Interviewer: The target is a bacterial YdhG-like domain-containing protein: MSELKTKPNKKSVKEFLNSITDENKKNDCRELAKLMEELSGDKPVMWGDSIVGFGKYHYVYKTGREGDWFRIGFSPRKQNIAVYLMPCIEEKKLEGLGKYKNGKSCLYIKNLSDVNLNILKKVLKRALRLTEHYV

The starting nanobody, numbered sequentially rather than by an antibody scheme, is: QVQLQESGGGLVQAGGSLRLSCAASAALFRGSYFGWYRQAPGKERAAAAAALGGGTGYAADSVKGRFTISRDNAKNTVYLQMNSLKPEDTAVYYCAALPLAPGGGYYWGQGTQVTVSS

Computed backbone of the complex, before any changes:
């Protein structure tokens, strides 16, 4: 067990975002989608049931298993929004970002207004640069 | 199991040169960016030289122009060429790999000692 099961699919991103019942979270996710599309130059794509991903790159596990993953993305959660940053980001790169929790491959934010947008853009651009040779 | 192995350390006189090697498994080498870090006695581990891959690396000002990172894809090996060595370069040097696979973290070698005598 080490192989990713989440795959890109043809489910509508627009319908997924419209299904979000919390209006503030819905608006934040729409803003994130606009930002990530602008930064990546790629259209949003559903990955699994709940991830909106942008771009695609090829990875190799230490075991030699290979796969594809999105370059940046987000997933609305019950209590927050997961913002996916590949690969793991050092804590000092996140100085000044604002309110967040750090995970292995993502950040968790409650509201987009809780974070410094310029720093978020820099971190997302860094994630894109780190995967550009694996597209 | 050992995923990264440094070698090439040793004793060298000030002004001399050394070339460190970091052998990686084929999978880790293909899927990772690499960098070199060092830890001097009584200090925290710090970036020694050259960027981790992806063009966003950091290098200590004290090593600019003296240390160069390179790769040999046929041997799955990353190198650190260290020139004009100074006593303050004395440290254990570590190779680090940052895999691009989701959920991965940094991988570290066990280190190789570099000692620069006056």

Designer: Every structure and outcome here is a computed prediction, with no laboratory measurement behind it.

Interviewer: What happens to binding if we go with G54A in the binder?

Designer: It is predicted to be roughly unchanged. This CDR2 glycine has no lasting contact with the target, and alanine only grazes target H133, so the added methyl seems to offer little. The starting design remains the reference, our best so far.

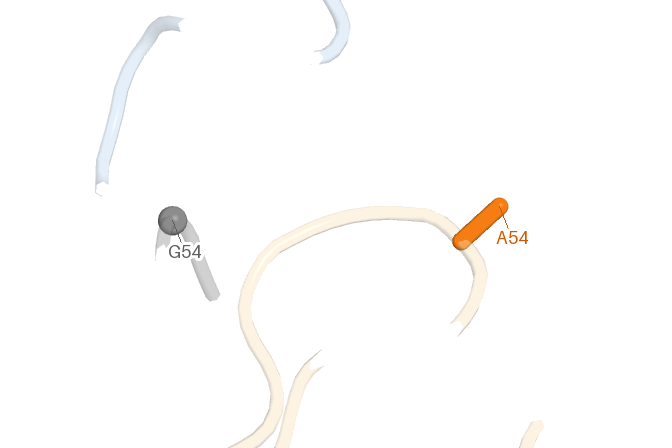
G54A, with the old binder laid onto the new pose, the old residue gray and the new orange; target residues, blue in close-ups, are too distant to draw. The close-ups each come from a single predicted structure, whose polar contacts are dashed; the text goes by what most predictions agree on, which may be fewer bonds.

Interviewer: True or false: compared with the reference, G31Q changes binding very little.

Designer: False; predicted binding deteriorates. The CDR1 glycine lightly touches target V60, while the glutamine variant cannot be placed reliably on the target. The loop may need glycine's small size or backbone freedom, so glycine stays.

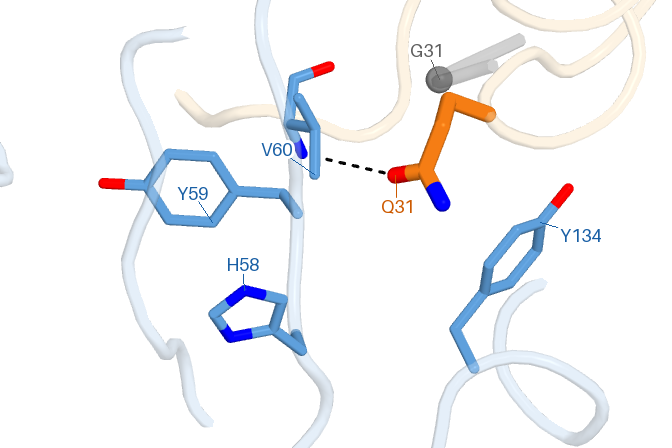
G31Q with target H58, Y59, V60 and Y134.

Interviewer: Is the variant with Y33Q and L100F predicted to be the better binder?

Designer: No, it is predicted worse, and both are dropped. In the reference, CDR1's Y33 hydrogen-bonds to the backbone of target L130 and rests against target L130 and Y134. CDR3's L100 makes a backbone hydrogen bond to target Y57 and contacts target P87 and Y134. The variant has no dependable bound structure, and neither replacement can be blamed individually.

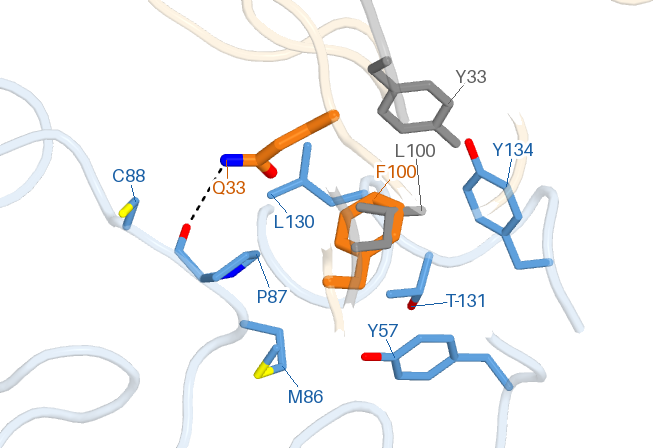
Y33Q and L100F with target Y57, P87, L130 and Y134.

Interviewer: Categorise S32V: affinity-enhancing, affinity-reducing or affinity-neutral.

Designer: Affinity-reducing in the prediction, so we keep serine. It sits in CDR1, just brushing target Y134. With valine the binding arrangement is uncertain, although a branched, nonpolar side chain might fit this stretch of loop poorly.

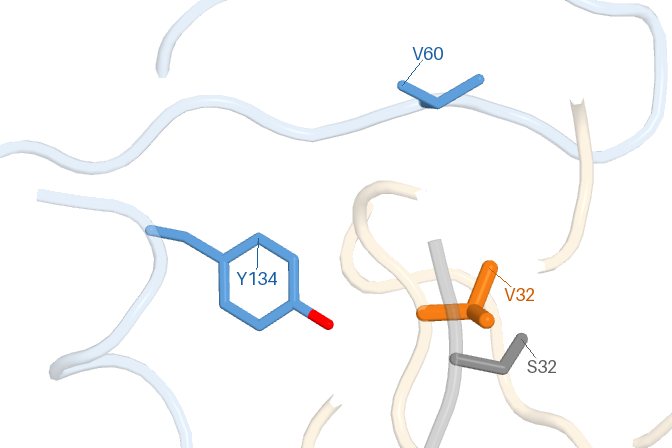
S32V with target V60 and Y134.

Interviewer: Explain briefly how Y58N changes binding.

Designer: It leaves modelled binding about as is. The CDR2 tyrosine lies against target K93, and asparagine hydrogen-bonds to that lysine instead. One interaction may substitute for the other, or neither may matter much. The reference stands.

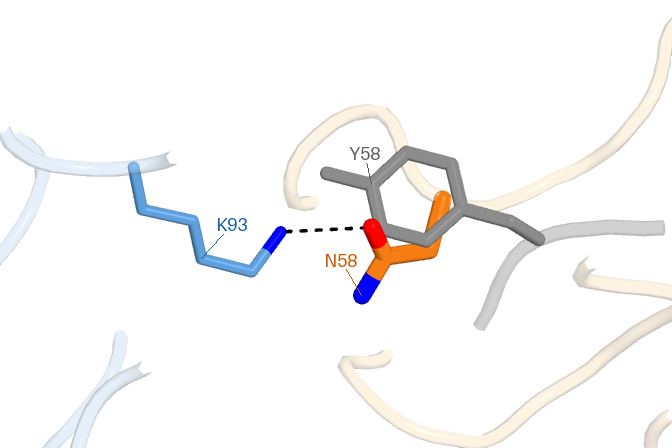
Y58N with target K93.

Interviewer: Does T56S make this a better or a worse binder?

Designer: Neither; it is predicted to stay comparable. Threonine and serine both lack a persistent target contact at this CDR2 position, which probably explains why losing a methyl matters so little. Threonine stays.

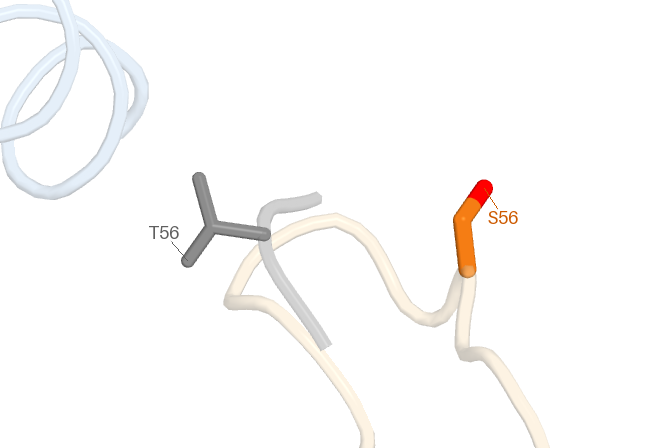
T56S, with the old binder laid onto the new pose and no target residue near enough to draw.

Interviewer: What happens if we go with G55E and L100I together?

Designer: Predicted binding improves, and this becomes the reference. In CDR2, glycine had no regular partner, whereas glutamate forms salt bridges with target K93 and R126, despite sitting near the like charge of target E90. In CDR3, isoleucine keeps the backbone hydrogen bond to target Y57 and the contact with target Y134, while exchanging target P87 for packing against target Y57 and Y59. Charge pairing or a closer fit among the tyrosines could each help, but this round cannot separate them.

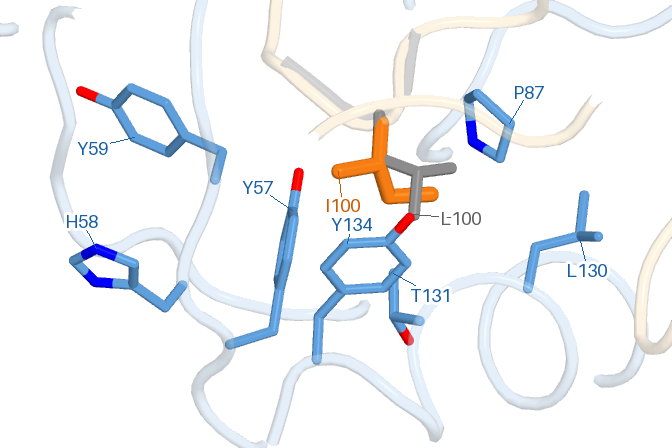
L100I with target Y57, Y59, P87 and Y134.

Interviewer: True or false: A27W makes very little difference to binding.

Designer: False; computed binding weakens, and alanine is retained. This CDR1 alanine contacts target K62, and tryptophan reaches target Y61 too. Elsewhere, binder Y37 gains a hydrogen bond to target E90, and binder P102 meets target E3. But binder R30 loses its salt bridge with target E66 and its contact with target V60, while binder Y33 leaves target Y134. The bulky ring seems to shift the interface at a net cost.

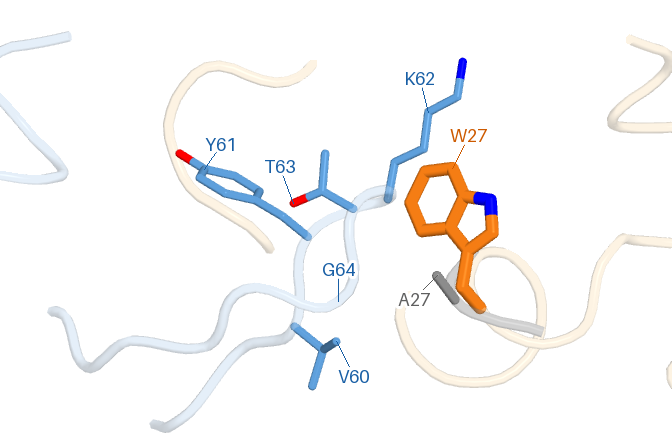
A27W with target V60, Y61 and K62.

Interviewer: Is the G31L variant predicted to be the better binder?

Designer: No, far worse, so the reference holds. Glycine here skims target V60 and Y134, and leucine yields no trustworthy complex. Since polar glutamine and nonpolar leucine both do worse, space or loop shape is a likelier problem than polarity.

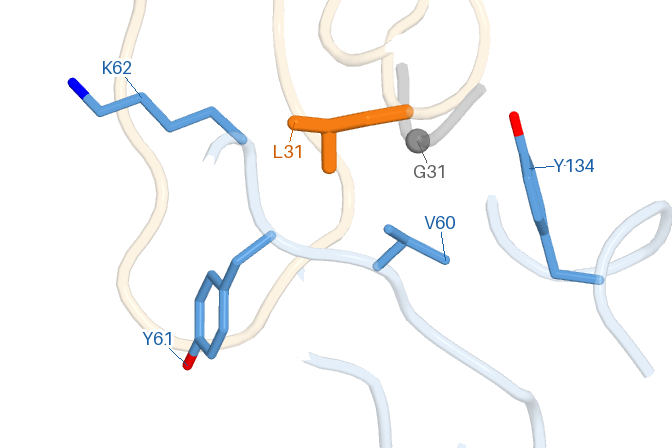
G31L with target V60, Y61, K62 and Y134.

Interviewer: How would you categorise P102L for its effect on affinity?

Designer: As strongly affinity-reducing, by prediction. This CDR3 proline nestles among target L4, Y59, W69 and M86, and the leucine variant finds no convincing placement. Leucine is hydrophobic too, so proline's compact ring or its restraint on the backbone is probably what counts. Proline stays.

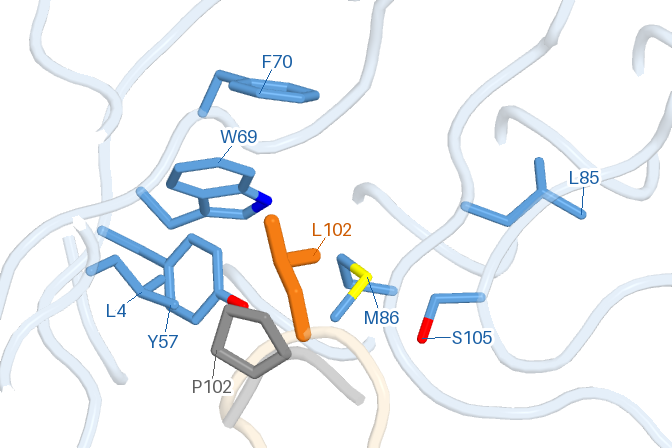
P102L, with the variant laid onto the earlier design's pose, near target L4, Y57, W69 and M86.

Interviewer: How does Y58S change binding?

Designer: Expected binding is much the same. In the current reference, binder Y58 leans on target K92 and hydrogen-bonds to it, while serine makes no stable contact. Those interactions therefore look dispensable, though the replacement is not adopted.

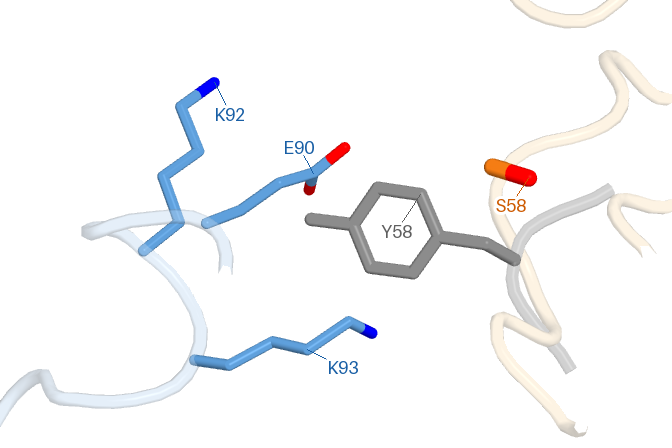
Y58S with target E90, K92 and K93.

Interviewer: Would you assess Y33N as giving a better or a worse binder?

Designer: A better one in the prediction, and it becomes the reference. Asparagine keeps both the packing against target L130 and the hydrogen bond to its backbone, but gives up target Y134. Binder Y58 also gains a hydrogen bond to target K93. The aromatic ring appears unnecessary, and a smaller donor may fit more easily. The similar glutamine appeared only alongside L100F, so its own effect is unknown.

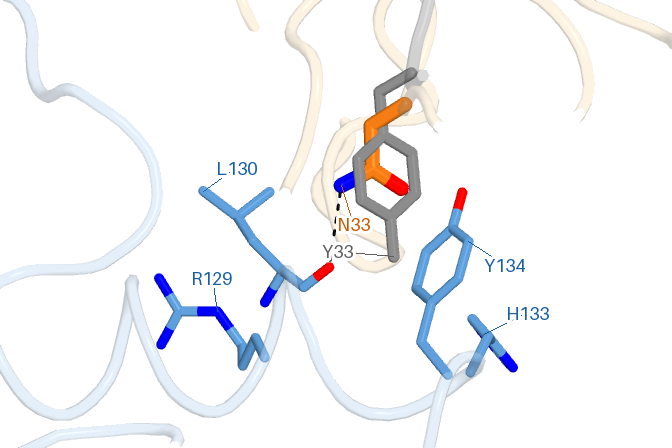
Y33N with target R129, L130, H133 and Y134.

Interviewer: What happens to binding with I100V?

Designer: It is predicted to improve, so valine is carried forward. It preserves the backbone hydrogen bond to target Y57 and the packing against target Y57, Y59 and Y134. The contact isoleucine had by now with target P87 disappears, as does the bond from binder Y58 to target K93. The contacts do not explain the gain.

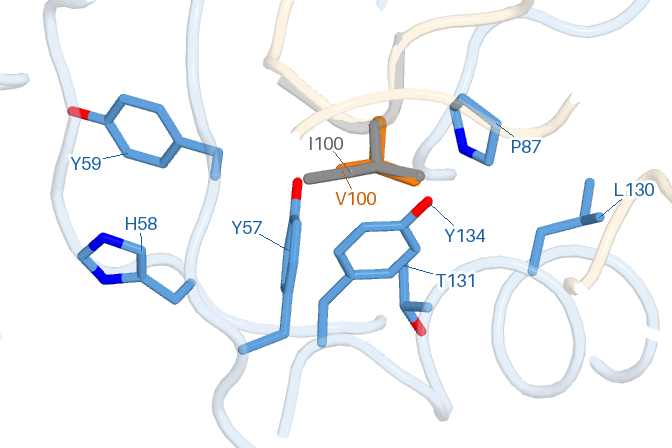
I100V with target Y57, Y59, P87 and Y134.

Interviewer: True or false: against the reference, P99V changes binding very little.

Designer: False; modelled binding improves, giving a new reference. This CDR3 proline hardly reaches target P87, whereas valine lies against target Y61. Binder N33 gains a hydrogen bond to target Y134, binder L98 meets target L130, and binder G104 bonds backbone to backbone with target C88. The backbone hydrogen bonds from binder V100 to target Y57 and binder G103 to target S105 are lost. Removing proline's constraint may let the loop settle more favorably.

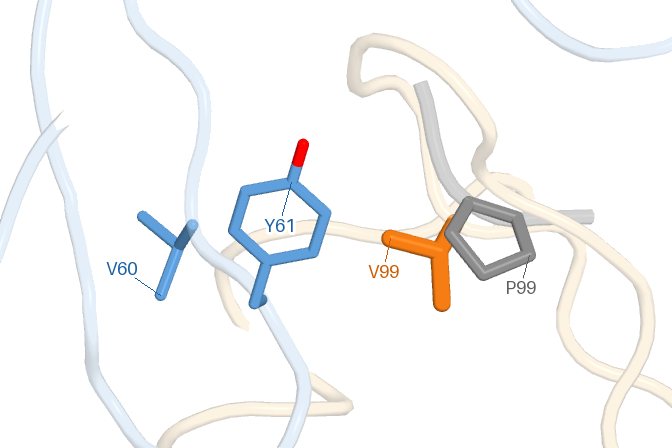
P99V with target V60 and Y61.

Interviewer: Is G57T predicted to give the better binder?

Designer: Yes, it is predicted better and joins the reference. Neither residue at this CDR2 position holds a target contact, but binder L52 now rests against target R129. Threonine may act indirectly by shaping the loop.

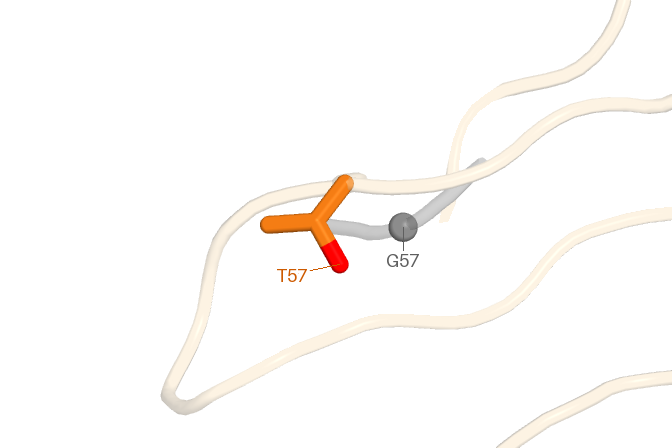
G57T, with no target residue close enough to draw.

Interviewer: Categorise L52N: affinity-enhancing, affinity-reducing or affinity-neutral.

Designer: Affinity-neutral, as computed. The CDR2 leucine packs against target R129 and L130. Asparagine instead hydrogen-bonds to the backbone of target R129, while its own backbone bonds to target H133. The polar contacts seem to offset the lost packing, and leucine stays.

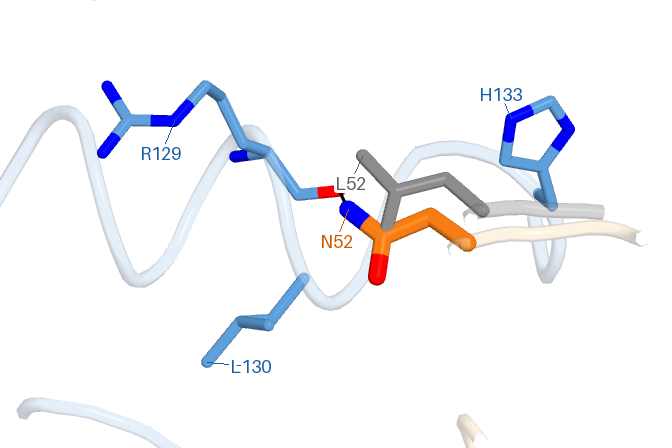
L52N with target R129, L130 and H133.

Interviewer: Which design is best overall?

Designer: The one carrying Y33N, G55E, G57T, P99V and L100V, the last reached through isoleucine. It is predicted to bind far better than the start, with a confidently modelled interface: QVQLQESGGGLVQAGGSLRLSCAASAALFRGSNFGWYRQAPGKERAAAAAALGGETTYAADSVKGRFTISRDNAKNTVYLQMNSLKPEDTAVYYCAALVVAPGGGYYWGQGTQVTVSS

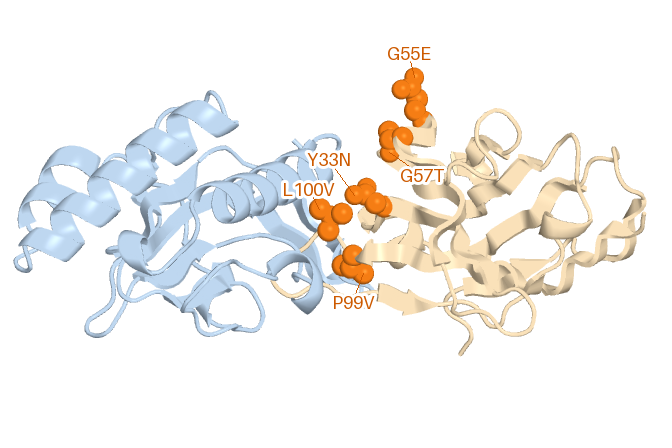
The whole final complex, with the target pale blue, the binder pale orange and the side chains that differ from the start as orange spheres.

Interviewer: What does this target want from a binder?

Designer: The predictions favor compact, nonpolar CDR3 side chains against its aromatic surface. Binder V99, V100 and A101 together cover target Y57, Y59, Y61 and Y134, while binder P102 sits among target L4, Y59, W69 and M86. Around that core, binder L98 contacts target P87 and L130, binder N33 hydrogen-bonds to target Y134 and the L130 backbone, binder R30 pairs with target E66, and binder Y106 bonds to target E90.

In CDR2, they favor threonine at 57 and tolerate the replacements tried at 52, 54, 56 and 58. Binder E55 is less certain, since it never appears as a lone replacement and its salt bridges are absent from the final interface. On the binder, the predictions argue against a bulky ring at 27, large side chains in place of G31, valine at 32 and leucine in place of P102.